# Mutating a minibinder against an MbcA/ParS/Xre antitoxin

The target was an MbcA/ParS/Xre antitoxin family protein from Sphingomonadaceae.

Target sequence: MPHLEERRTEMYRLAAKVLGSAENAEDWMRHPALGLNGQVPAELIGTAEGVELVETLLMQIEYGVYV

Starting binder sequence: SEQMKLILERLKENIEYLKKVRKMSEKYLSEEEREEYAKKMRKAVMEGDYEEIIKLLGEAIEKLEEKGITEEEKKQAKEAYKSHEDVLDLMANN

A model of the two together, with the target as the first chain:
Amino acid sequence: MPHLEERRTEMYRLAAKVLGSAENAEDWMRHPALGLNGQVPAELIGTAEGVELVETLLMQIEYGVYV
Amino acid sequence: SEQMKLILERLKENIEYLKKVRKMSEKYLSEEEREEYAKKMRKAVMEGDYEEIIKLLGEAIEKLEEKGITEEEKKQAKEAYKSHEDVLDLMANN
């Protein structure tokens, strides 16, 4: 879906900023995430609800990493 | 889903606690101390090492206490530690 593809691109950009590289972002997005009760971020960002959840998790990580 | 809503609410609450710790870190810690912590925490996050994540936050709070934070700041730091620990412990038991 075009609008979801655009949102996915922005999500990966945010993840790369937070996690320090595009490679780290790709890896994190493809594996079960602690803050998502073991769900895989890349599998959630196909819906608006999933995007909000992953964005919020990345914000928590950002605040935890750059405390 | 109901599970997603619950997770979202917990994340938002935890962010508010972490914001308070960031304000303390900006006030009391040097840029070098903050960067050292961030480097270690990023690695722990990438590895999914929730025990290391909890340990690192605890170490940052101990450092803040060594810097002489106020009683209110100490209370806020303890609350943030508890909130973060609770979120990560929930994930570790699934």

All structures described here were computed models of the two proteins together, and all binding outcomes were predicted from them rather than measured.

## 1. R42K/N94Q

R42K/N94Q left predicted binding essentially unchanged. On binder helix 2, K42 preserved arginine's positive charge, its contact with target L19 and its hydrogen bond to target Y66. At the binder's C terminus, Q94 still touched target N37 but no longer hydrogen-bonded to it. The starting design remained the running best.

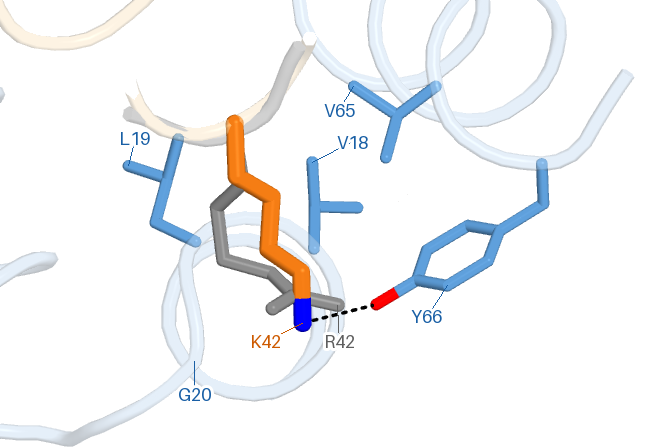
R42K beside target L19, V65 and Y66, with the old side chain in gray, the new one in orange and target residues in blue. Here and below, any dashes link polar atoms that lie close in one sampled model; the text goes by what most predictions agree on, which may be fewer bonds.

## 2. L11I/R22Y/M46Q

L11I/R22Y/M46Q was predicted to be tolerated, and was not kept. On helix 1, I11 lost contact with target L57, while Y22 stayed against target Y63 and Y66 without arginine's salt bridge to target E62. On helix 2, Q46 traded methionine's contacts with target L19 and W28 for hydrogen bonds to target N24 and D27, which may have offset the losses.

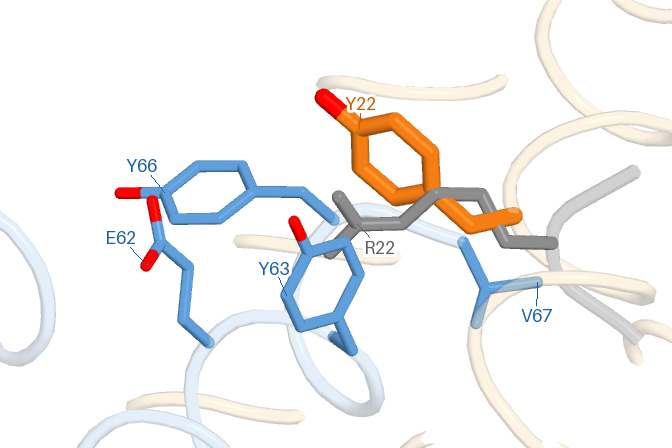
R22Y with target E62, Y63, Y66 and V67.

## 3. N14Y/R34E

N14Y/R34E brought a large predicted loss. Binder Y14 lay against target Q60 without asparagine's hydrogen bond, and binder E34 lost arginine's bond to the backbone of target V67. Because V67 ends the modelled chain, its terminal carboxylate may have repelled the glutamate, although neither mutation was tested alone.

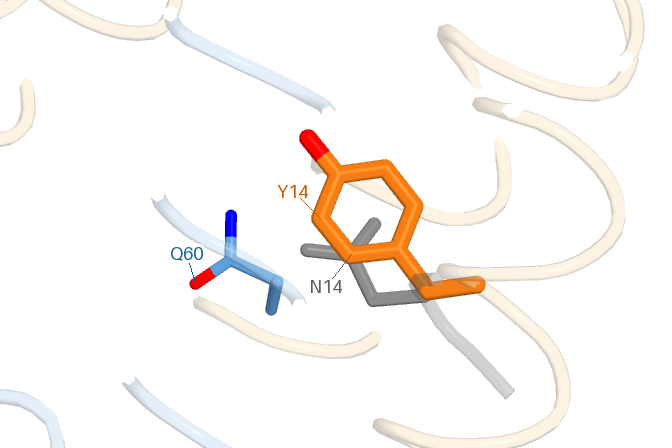
N14Y next to target Q60.

## 4. G48A/M91F

Predicted binding was about the same with G48A/M91F, so the running best stood. A48, in a binder loop, made no lasting contact with the target. On helix 4, F91 retained target G35 as a neighbor but lost L34, so the aromatic ring brought no evident benefit.

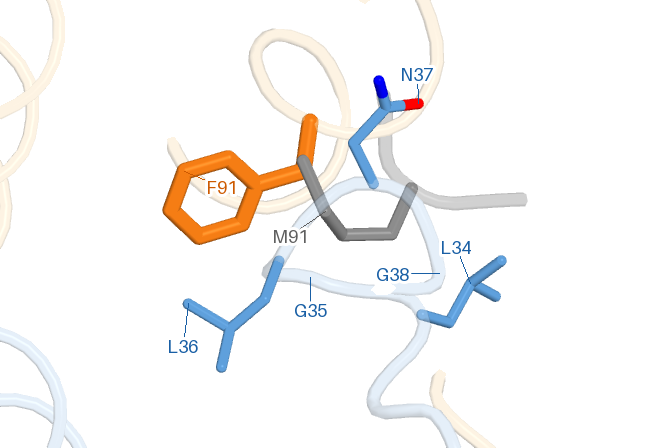
M91F along the target loop from L34 to G38.

## 5. R22V/Y37H

R22V/Y37H was predicted to be advantageous and became the running best. Binder V22 gave up arginine's salt bridge and backbone hydrogen bonds but still rested against target Y63 and V67. Binder H37, like tyrosine, bonded to the backbone of target G64, which binder M41 now touched too. Smaller side chains may have fitted the target's C-terminal end better, but the contacts alone did not explain the gain.

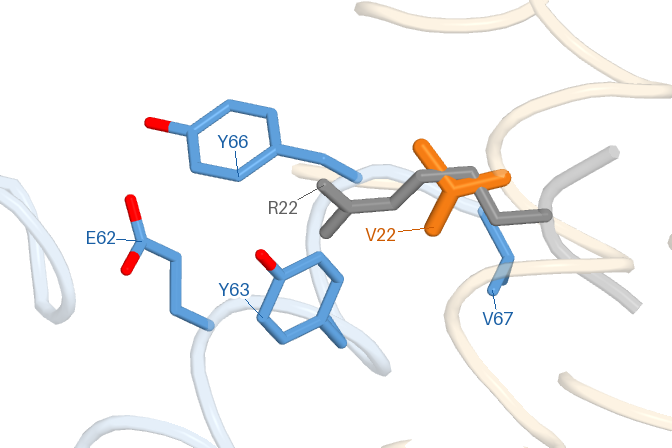
R22V among target E62, Y63, Y66 and V67.

## 6. I15Y/R42F

I15Y/R42F was expected to reduce affinity sharply. Binder Y15 met the same target residues as isoleucine (M59, Q60 and Y63), but nearby binder L11 and L18 lost packing contacts, suggesting crowding. Binder F42 still reached target L19, yet its ring could not replace arginine's hydrogen bonds to target Y66 and the V18 backbone.

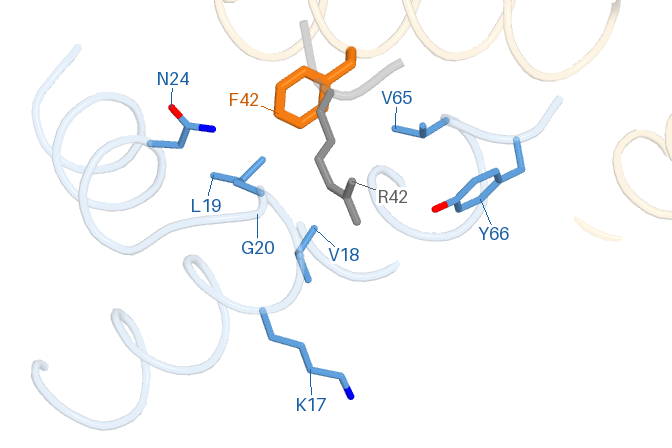
R42F facing target V18, L19, V65 and Y66.

## 7. V22F/M91L

With V22F/M91L, predicted binding was reduced. Binder F22 touched target Y66 instead of V67, binder L18 lost target Y63, and the hydrogen bond from binder H37 moved from target G64 to V67. Binder L91 simply kept contact with target G35, making bulk at position 22 the likelier cause.

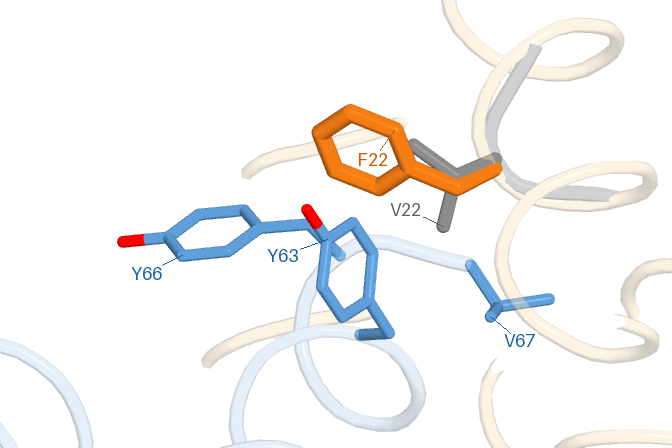
V22F with target Y63, Y66 and V67.

## 8. M4F/I15L/R42L

M4F/I15L/R42L was predicted to be damaging. Near the start of helix 1, F4 exchanged target E49 for Q39 and L44, while binder L15 kept isoleucine's partners. Binder L42 touched only target L19, so the loss plausibly reflected arginine's missing hydrogen bonds.

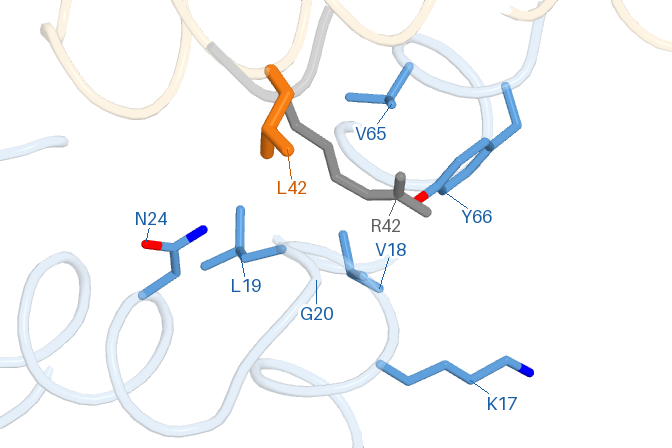
R42L near target V18, L19, V65 and Y66.

## 9. Q3R/L29G/E52K

Q3R/L29G/E52K gave a predicted gain and joined R22V/Y37H in the running best. Binder R3 only grazed target N37, as glutamine had, and neither loop residue G29 nor K52 on helix 3 made steady target contact. Elsewhere, binder R42 gained a hydrogen bond to the backbone of target K17, while binder S1 and M4 left target E49. Added positive charge may have suited the acidic target, or glycine may have relaxed the loop, but direct contacts offered no explanation.

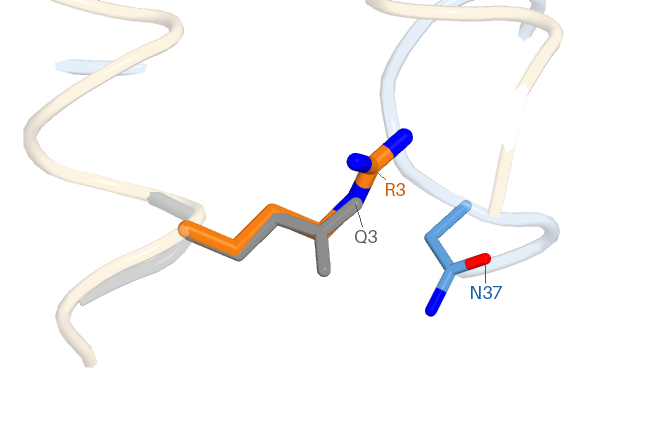
Q3R and target N37.

## 10. M41R/R42S

Predicted binding fell steeply with M41R/R42S. Binder R41 bonded to the backbone of target I61 but lost methionine's hydrophobic contact with target V65. The short binder S42 kept a bond to target V18 but lost those to K17 and Y66. An arginine one position earlier was evidently no substitute.

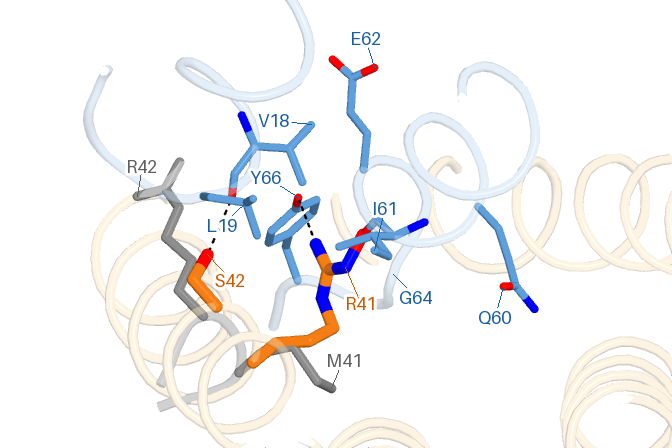
M41R and R42S with target V18, L19, I61, G64 and Y66.

## 11. A38R/R42N/L57F

A38R/R42N/L57F produced a predicted loss. On helix 2, R38 added contact with target Y66, and on helix 3, F57 touched target V67 as leucine had. Binder N42 retained only target L19, suggesting that polarity was not enough without a long side chain's reach.

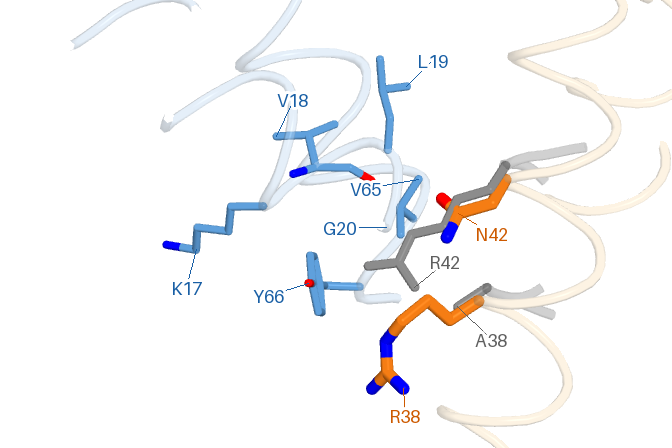
A38R and R42N beside target K17, L19, V65 and Y66.

## 12. I15K/S25Q/A38I

I15K/S25Q/A38I was predicted to be severely damaging. Binder K15 bonded to the backbone of target M59 but placed a charge where a hydrophobic side chain had sat. Binder Q25 lost serine's hydrogen bond to target V67, and binder I38 met target Y66 instead of V65. Binder N14 and R42 also lost their bonds to target Q60 and Y66, respectively, suggesting a broadly disturbed fit.

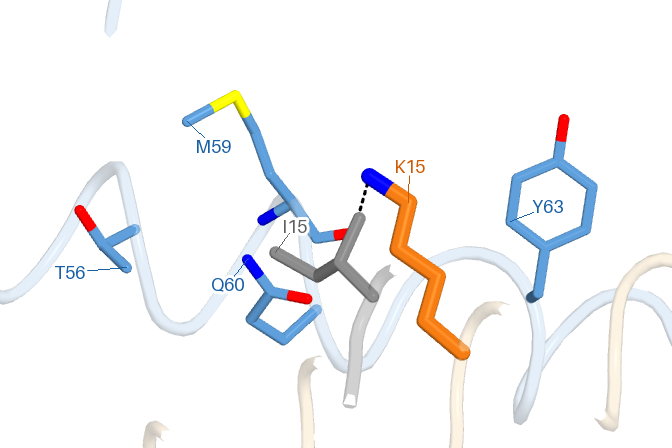
I15K against target T56, M59, Q60 and Y63.

## 13. L11F/Y50W

L11F/Y50W made little difference to predicted binding and was not carried forward. Binder F11 kept leucine's partners and also reached target G35 and L53, while W50 on helix 3 leaned on target L34 as tyrosine had. Both sites apparently had room for larger rings without rewarding them.

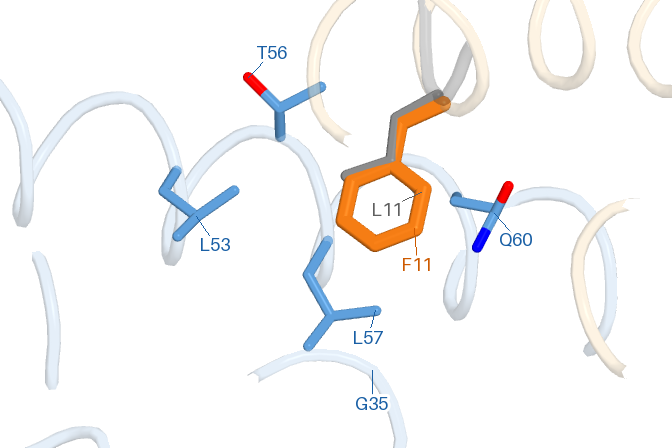
L11F amid target G35, L53, T56, L57 and Q60.

## 14. L11Q/N14Y/L57F

L11Q/N14Y/L57F was predicted to be tolerated, leaving the running best in place. Binder Y14 again lost the hydrogen bond to target Q60, but binder Q11 supplied one, and binder F57 stayed on target V67. This hinted that R34E drove the loss in step 3, although Q11 may instead have compensated for Y14 here.

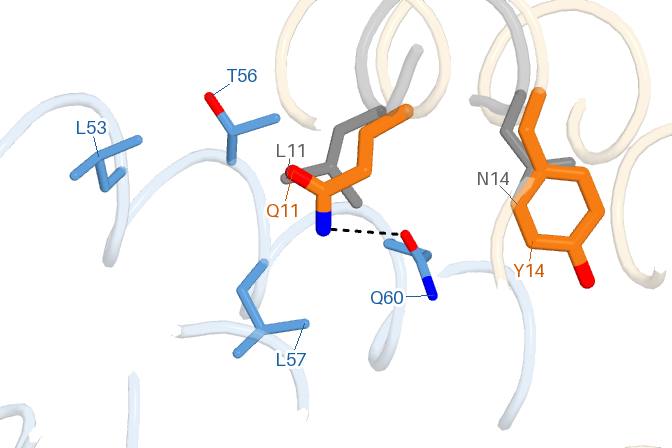
L11Q and N14Y with target L53, T56, L57 and Q60.

## 15. L18G/A38Y/M41A

L18G/A38Y/M41A led to a large predicted loss. Binder G18 scarcely reached target Y63, binder A41 lost target G64, and the bulky binder Y38 gave up alanine's contact with target V65. Thinner hydrophobic packing probably contributed, and glycine may also have destabilized helix 1.

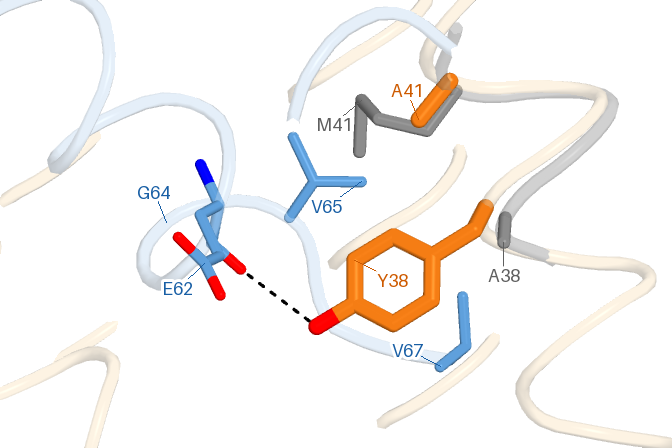
A38Y and M41A near target E62, G64, V65 and V67.

## 16. S25A/H37F/R42K

S25A/H37F/R42K was expected to reduce affinity greatly. The binder could not be placed reliably on the target, so its new contacts were unknown. Alanine and phenylalanine side chains cannot make the hydrogen bonds that binder S25 and H37 had formed with target V67 and G64. Since R42K was tolerated in step 1, albeit in another background, those losses were the likelier cause.

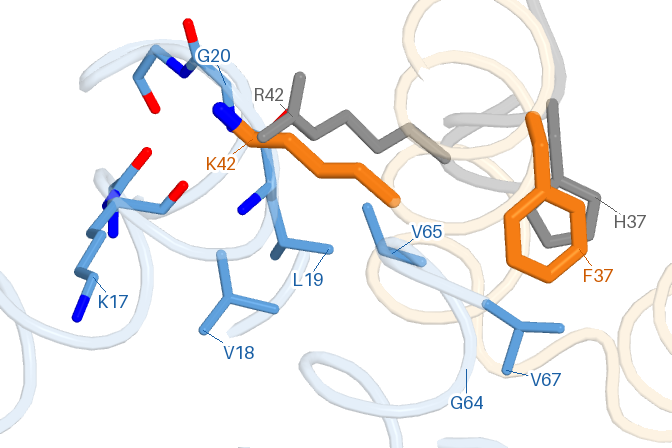
H37F and R42K laid onto the earlier design's pose, with target V18, L19, G64, V65 and V67.

## 17. K12R/N94Q

After K12R/N94Q, predicted binding was effectively unchanged, and neither mutation was kept. On helix 1, R12 preserved lysine's salt bridge with target E52. Binder Q94 made fuller contact with target N37, to no clear advantage.

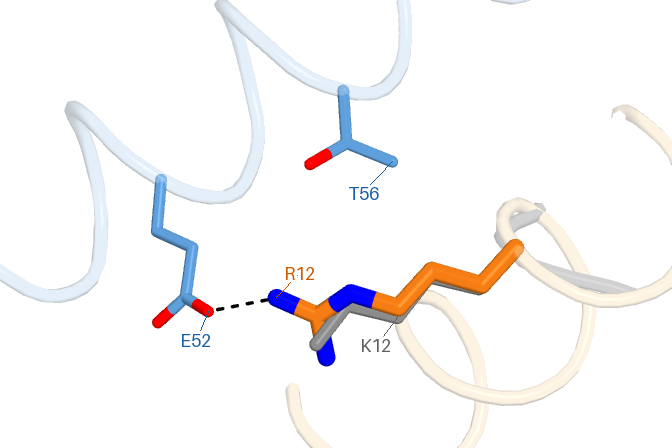
K12R beside target E52 and T56.

## The final design and what the target wants

The best design overall came from step 9 and carried Q3R/R22V/L29G/Y37H/E52K. Its predicted binding was greatly improved over the start, with a confidently modelled interface.

Final binder sequence: SERMKLILERLKENIEYLKKVVKMSEKYGSEEEREEHAKKMRKAVMEGDYEKIIKLLGEAIEKLEEKGITEEEKKQAKEAYKSHEDVLDLMANN

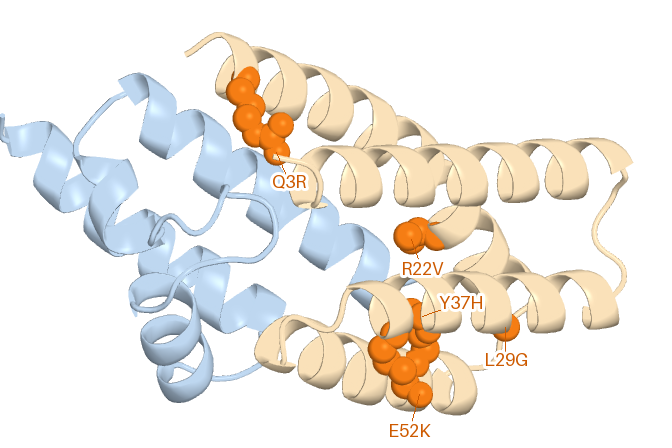
The final complex, with the target in pale blue, the binder in pale orange and side chains that differ from the start as orange spheres.

The predictions favored a hydrophobic face on binder helix 1, where L8, L11, I15 and L18 followed the target helix from E52 to Y63, flanked by a positive residue at binder position 12. Around the target's C-terminal end, they favored compact binder residues V22 and A38, hydrophobic M41, and S25 and H37 as hydrogen-bonding partners for the target backbone.

Binder position 42 appeared to need a long, positive hydrogen-bond donor able to reach both target L19 and Y66. Arginine served, as did lysine in one background, whereas every variant with a hydrophobic or short polar residue there showed a predicted loss.

Binder positions 11, 46, 50 and 94 were more forgiving. The predictions argued against bulk at binder position 38, tyrosine or lysine at 15, glutamate at 34, and trimming 18 and 41. Because mutations always came in groups, each of these preferences remained an inference.